User: The target is PhaR, the polyhydroxyalkanoate synthesis repressor from Paenibacillus.

Target sequence: MAKKLTATDLNKLSKGINETRTYPILDGQFDVIINQHFKDTSINNIFTGLVEVVKGIEASELTELTFSRIAQQIGMTLMLREFTDLPIPNKNDFQTLIKVYENLLNTNIYVEVMNKLPEDQIRKVEKRFNDIKSTFDEIERKANETTTVPVEAEHNGDSE

Starting minibinder: GKEERKALKAFIRKEIKKDLEELEDEFPLSDDPEEKERLGEINVPLARALAEVMLDLYIEKEKEEEEAQ

Modelled complex:
């Protein structure tokens, strides 16, 4: 039996979405605070940050690093920025974020913190980005149907 | 043009697949089975999702820049 949502119930639910936990890293030399719930607004900030980074990427930068490594380095650094208290600058500049990623990886902080992120929340981020990709794929599919050199005489009555 | 963007997208997507296959071999910094399983079950699928969206954003950027010229 579902019950009526009260203001008290809403406040309790809201406190849960701000839950954090503190984890020791580097054999206890430092603590990191990790959000236990990845809010939709924070996931949107990852996407917005990625849009801004991509706008600033030069073609020469792609020949220096492979695209998937750039996406891993940038996207996961943006995740850490949104969901931890790691000292990651609030800049969506490609060079800044790559340097931060390299420092986090080379100190082993990246691996330790990534292993502590809540797995169900990471899957939520993955699902959101897969949904975004599906939207791009649908837009591209429709654009290809209208702008390619058509074999429409052969495809009259067909649709995809 | 559109054909050039399709070729670029196909090329980069092939590089993404290759890089993700190498990531599973290169990323683990420990022999811990739980960390290795987490890499394959959690980190690699996330990296793929991010990379695919970043590729689509990059292709859209190329289209917008071409149209502005």

How does this design sit?

Advisor: Its second helix lays Leu46, Leu50, Val53, Met54 and Leu57 along a largely hydrophobic, helical surface of PhaR. Its first helix adds polar contacts, and the connecting loop reaches target Tyr110 and Val111. All structures and binding effects here are predictions, not experimental findings. Each design is built on and compared with the reference, the best so far.

User: What do Lys6Tyr and Met54Trp do?

Advisor: The design scores level with the start and is set aside. Tyr6, in the first helix, gains a hydrogen bond to target Asn144. Trp54 keeps most of methionine's partners, trading target Ile70 for Ile57, so there seems to be room for a large hydrophobic ring.

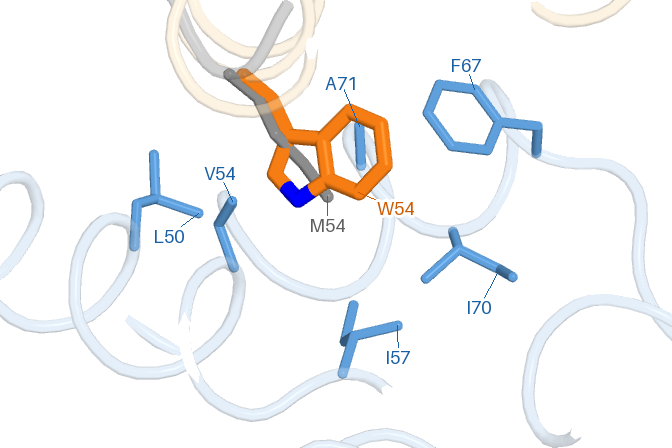
Met54Trp near target Leu50, Val54 and Phe67, with the old side chain gray, the new orange and target residues blue. Dashes in these pictures mark polar contacts in a single prediction; a bond that most other predictions lack is treated as absent in the text.

User: And Phe27Asn with Ala51Gly?

Advisor: The calculation has no preference, so the start stays. Loop position 27 lets go of target Tyr110 and Val111, while position 51 only grazes the area around target Ala71, with or without its methyl group.

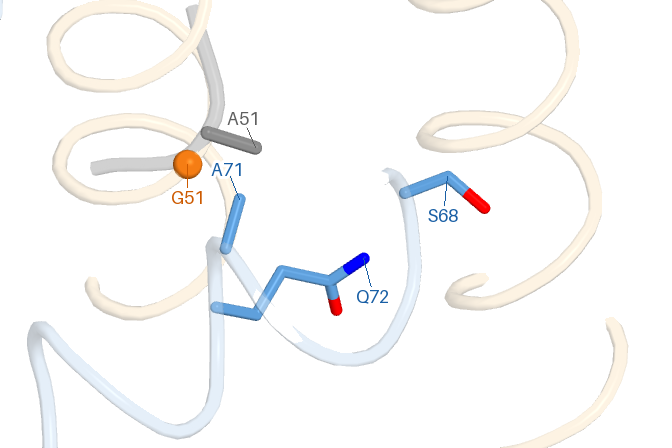
Ala51Gly beside target Ser68, Ala71 and Gln72.

User: What about Lys9Glu and Val53Ile?

Advisor: This design is less likely to bind, by the model. Position 9 loses its salt bridge to target Glu140, which may repel the new acid. Ile53 adds target Phe136 to valine's contacts, but its own effect cannot be separated.

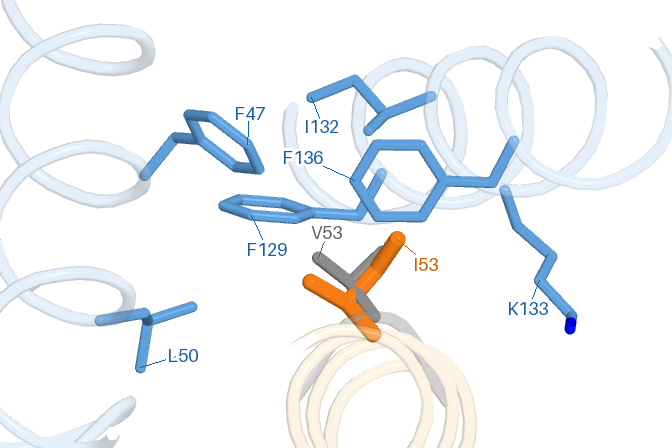
Val53Ile among target Phe47, Phe129, Ile132 and Phe136.

User: How do Asn43Phe and Ala49His fare?

Advisor: They roughly tie with the reference and are not kept. In the second helix, Phe43 nestles against target Met76, Met79 and Met114, a patch asparagine hardly reaches, and His49 extends to target Phe129 and Asn130. Lost loop contacts may offset these gains.

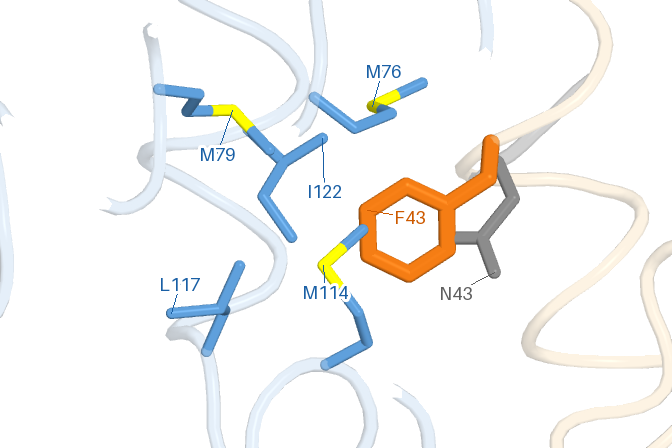
Asn43Phe among target Met76, Met79, Met114 and Ile122.

User: And Glu22Arg with Tyr58Ser?

Advisor: The pair is inferior by the score. Serine keeps target Phe67 but loses Val54 and Leu62, probably leaving hydrophobic surface uncovered. Arg22 also gives up glutamate's faint contact with target Arg69, whose charge it now shares.

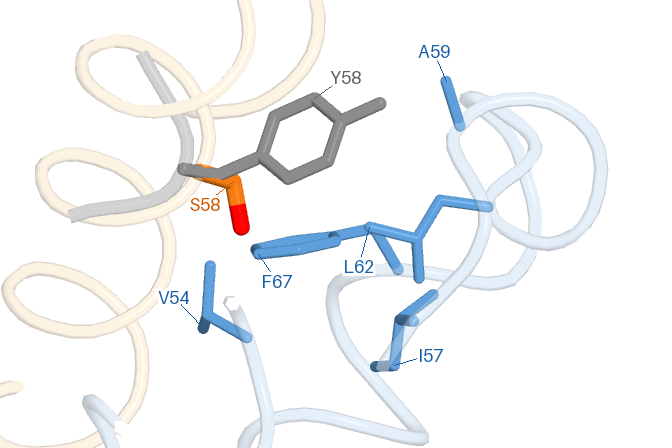
Tyr58Ser near target Val54, Leu62 and Phe67.

User: What does Phe27Tyr do?

Advisor: It scores about the same and is dropped. Although still aromatic, tyrosine does not hold phenylalanine's contacts with target Tyr110 and Val111, suggesting that they contribute little.

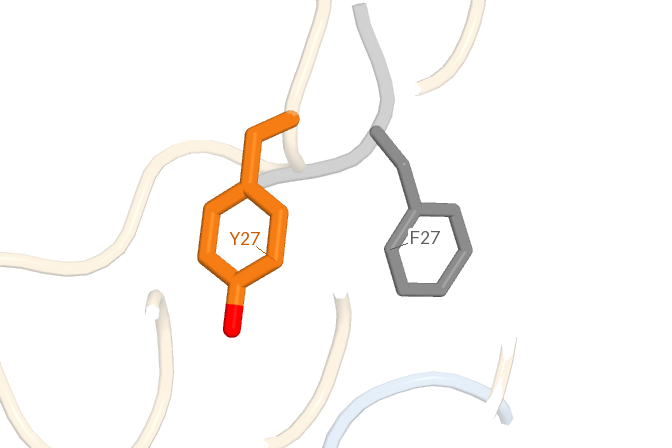
Phe27Tyr, with the old binder laid onto the new pose and no target residue close enough to draw.

User: And Phe27Asn alone?

Advisor: It scores above the start and becomes the reference. The ring's contacts with target Tyr110 and Val111 vanish with no steady substitute, so contacts do not explain the gain. A small polar residue may suit the loop, and Ala51Gly may cancel that benefit in the earlier pairing.

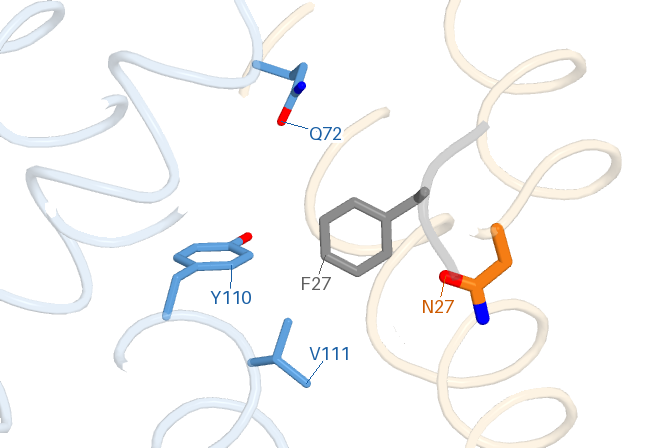
Phe27Asn with target Gln72, Tyr110 and Val111.

User: What happens with Ile42Arg and Met54Lys?

Advisor: The design is strongly disfavored by the calculation. Lys54 puts a charge among target Leu50, Val54 and Phe67, where burial is probably costly, and loses target Ile74. Arg42 gains a hydrogen bond to the backbone of target Met114 but leaves target Arg123, and may share the blame.

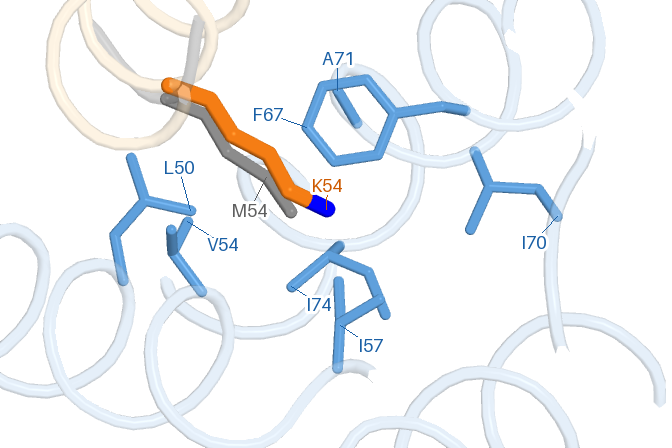
Met54Lys among target Leu50, Val54, Phe67 and Ile74.

User: And Leu46Phe with Met54Leu?

Advisor: They score below the reference. Phe46 picks up target Gly75 but loses Ile122 and Glu126, while Leu54 exchanges target Ile74 for Ile70. Both remain hydrophobic, so shape appears to matter too.

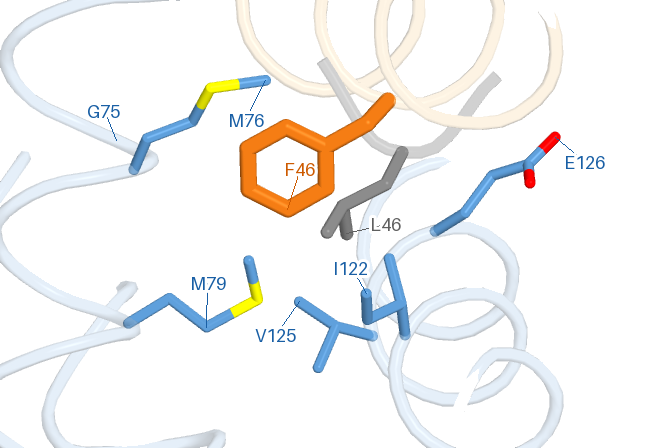
Leu46Phe near target Gly75, Met76, Ile122 and Val125.

User: What about Leu50Met and Tyr58Leu?

Advisor: By the model, binding is less likely. Met50 shifts from target Met76 to Met79, and Leu58 keeps tyrosine's partners while adding target Leu62. Elsewhere, binder Leu57 loses target Phe47, but no clear cause emerges.

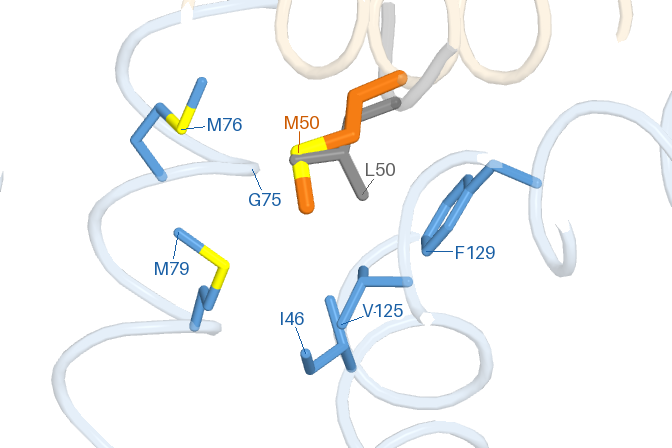
Leu50Met near target Gly75, Met76, Met79 and Phe129.

User: How does Phe11Ala do?

Advisor: It is equivalent by the score, and Phe11 stays. The first-helix ring rests against target Glu64 and Leu65, whereas alanine merely brushes Glu64, so that contact looks dispensable.

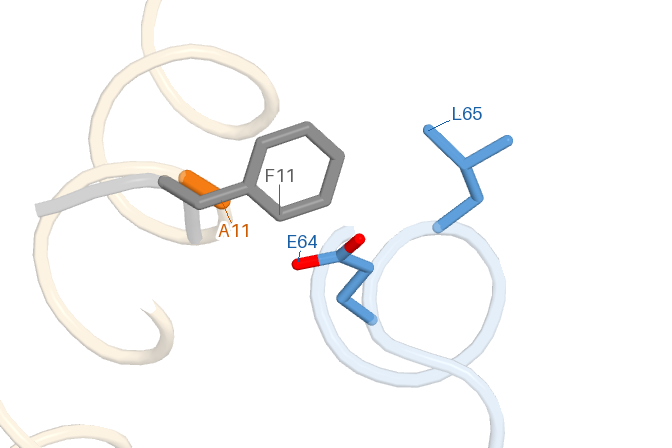
Phe11Ala beside target Glu64 and Leu65.

User: And Ala47Arg with Glu62Leu?

Advisor: The calculation favors this design, making it the reference. Arg47, in the second helix, retains alanine's contact with target Met76 and is long enough to hydrogen-bond to target Tyr101 and Tyr110. Position 62 has no steady target contact either way. Arginine offers the more visible explanation, though neither replacement is isolated.

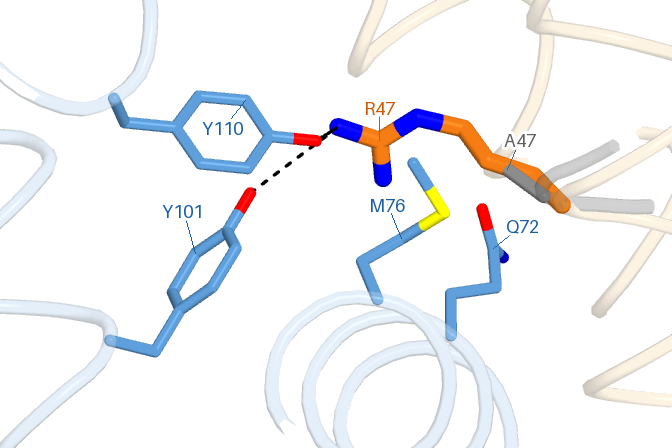
Ala47Arg with target Gln72, Met76, Tyr101 and Tyr110.

User: What do Val53Phe and Leu57Phe do?

Advisor: The design is about as likely to bind, by the model, and is not adopted. Phe53 gains target Leu50, Val51 and Phe136, while Phe57 loses target Phe47, Leu50 and Val54. One ring may make up for what the other surrenders.

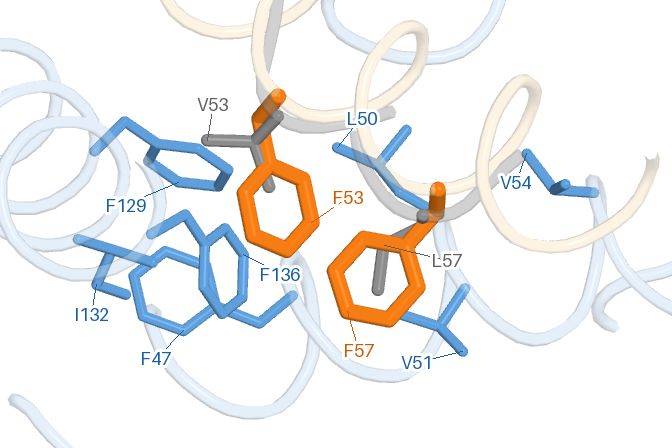
Val53Phe and Leu57Phe among target Phe47, Leu50, Val51 and Phe136.

User: And Glu52Ala?

Advisor: It is inferior by the score. Alanine still touches target Lys133 but cannot form glutamate's salt bridge, suggesting that a complementary charge helps beside the hydrophobic face. Binder Arg13 also loses its pairing with target Asp137.

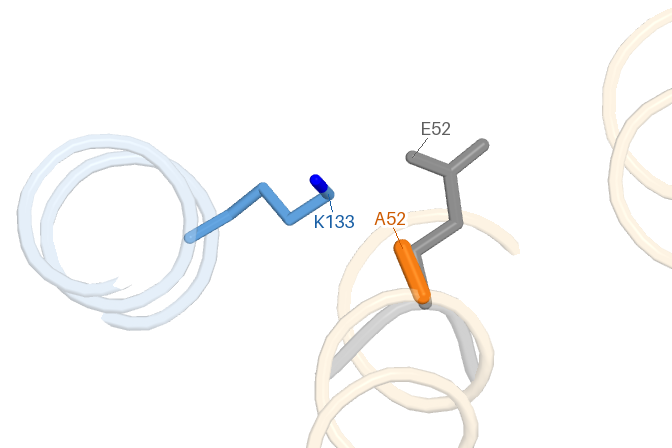
Glu52Ala beside target Lys133.

User: How about Lys6Arg and Leu20Ala?

Advisor: This pair is superior by the score, and both first-helix replacements carry forward. Arg6 hydrogen-bonds to target Asn144, which lysine only skims. Ala20 largely withdraws from target Gln72, while binder Ile16 and Asp19 gain contacts with target Ser68. The helix may settle more comfortably, but the credit cannot be divided.

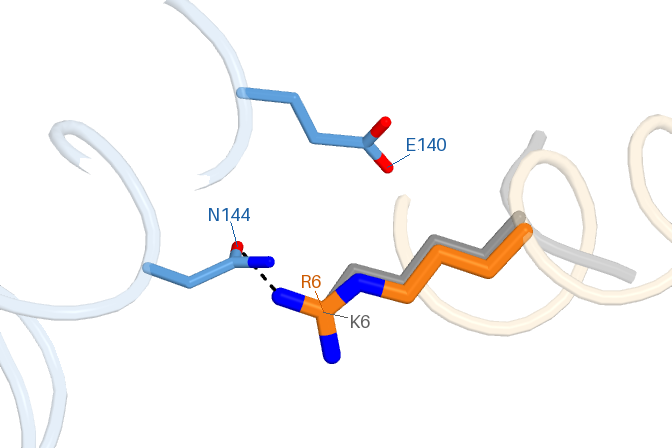
Lys6Arg near target Glu140 and Asn144.

User: And Ala20Leu with Asn27Phe?

Advisor: The design scores below the reference. Leu20 regains target Gln72, but Phe27 finds no steady partner, whereas Asn27 in the reference touches target Leu105. This agrees with the earlier preference for asparagine, although leucine may contribute.

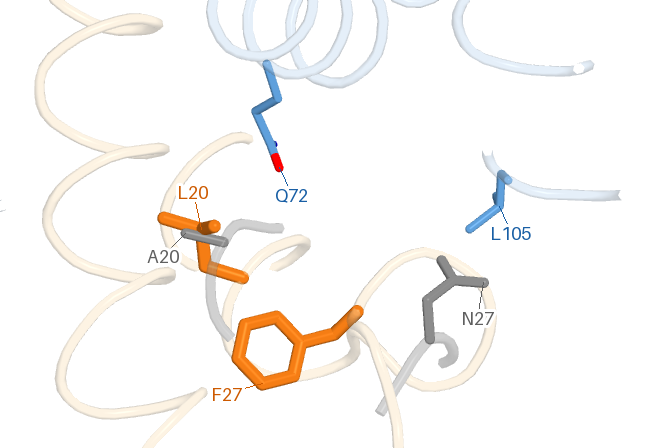
Asn27Phe and Ala20Leu with target Gln72 and Leu105.

User: What about Glu15Gln and Ile42Lys?

Advisor: They are disfavored by the calculation. Position 15 keeps its backbone hydrogen bond to target Ser68 while losing its charge. Lys42 adds hydrogen bonds to the target backbone at Met114, Asn115 and Leu117, which perhaps fail to repay the cost of placing a charge against target Ile122.

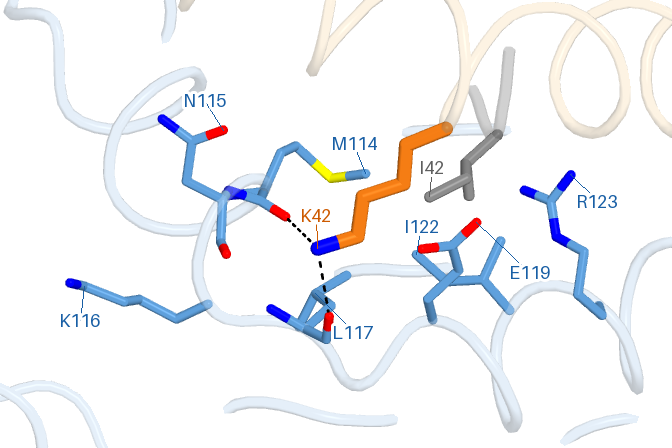
Ile42Lys near target Met114, Asn115, Glu119 and Ile122.

User: And Asn43Tyr with Arg47Ile?

Advisor: The model makes this design less likely to bind. Tyr43 presses against target Met76, Met114 and Ile122, where asparagine makes little contact. Ile47 stays against target Gln72 and Met76 but loses arginine's hydrogen bond to Gln72. Either that loss or tyrosine's bulk could be responsible.

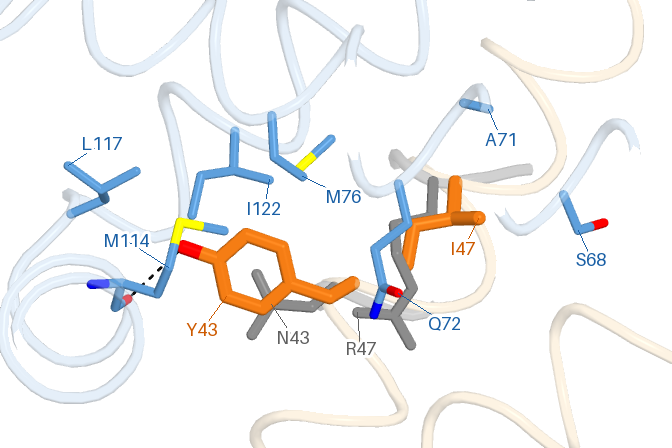
Arg47Ile and Asn43Tyr near target Gln72, Met76, Met114 and Ile122.

User: What do Lys2Arg and Leu57Lys do?

Advisor: They score on a par with the reference, which stands. Arg2 loses the hydrogen bond to target Asn144. Lys57 keeps target Val51 and Phe136 but leaves Phe47, Leu50 and Val54. The contacts do not explain why this is tolerated.

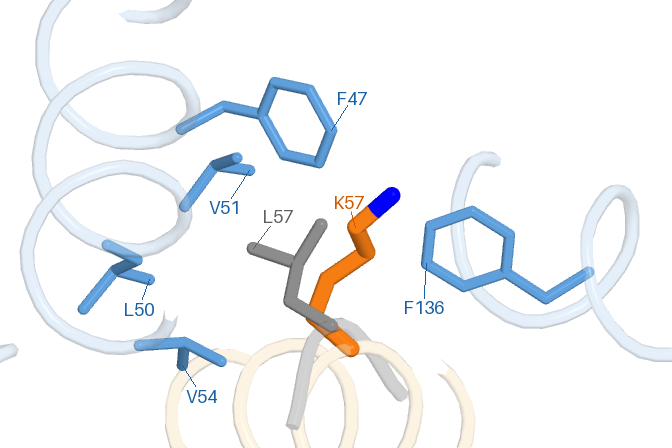
Leu57Lys near target Phe47, Val51 and Phe136.

User: Which design is best overall, and what does this target want?

Advisor: The design carrying Lys6Arg, Leu20Ala, Phe27Asn, Ala47Arg and Glu62Leu scores far above the start, with a confidently predicted interface.

Its sequence: GKEERRALKAFIRKEIKKDAEELEDENPLSDDPEEKERLGEINVPLRRALAEVMLDLYIEKLKEEEEAQ

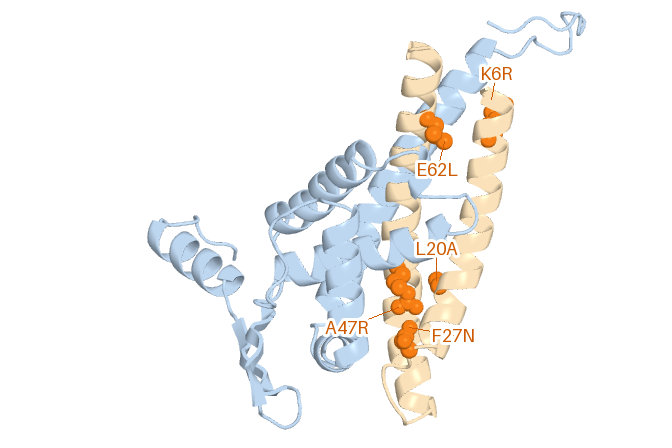
The whole final complex, with the target pale blue, the binder pale orange and side chains that differ from the start as orange spheres.

The predictions favor a hydrophobic face on the binder's second helix: Ile42 and Leu46 against target Ile122, Leu50 and Val53 against target Phe129, and Met54, Leu57 and Tyr58 around target Val54. Larger rings are tolerated at binder positions 53, 54 and 57, without evident gain.

Around that face, they favor complementary polar residues: binder Glu52 near target Lys133 and, on evidence from paired replacements, Lys9 by target Glu140, Arg6 by target Asn144 and Arg47 by target Gln72. In the binder's loop, asparagine is preferred to an aromatic residue at 27, and a small side chain may suit position 20.

They argue against removing the binder's acid at 52 and, less separably, against positive charges at 42 or 54, phenylalanine at 46 and losing the ring at 58. Extra contacts alone do not reliably improve predicted binding.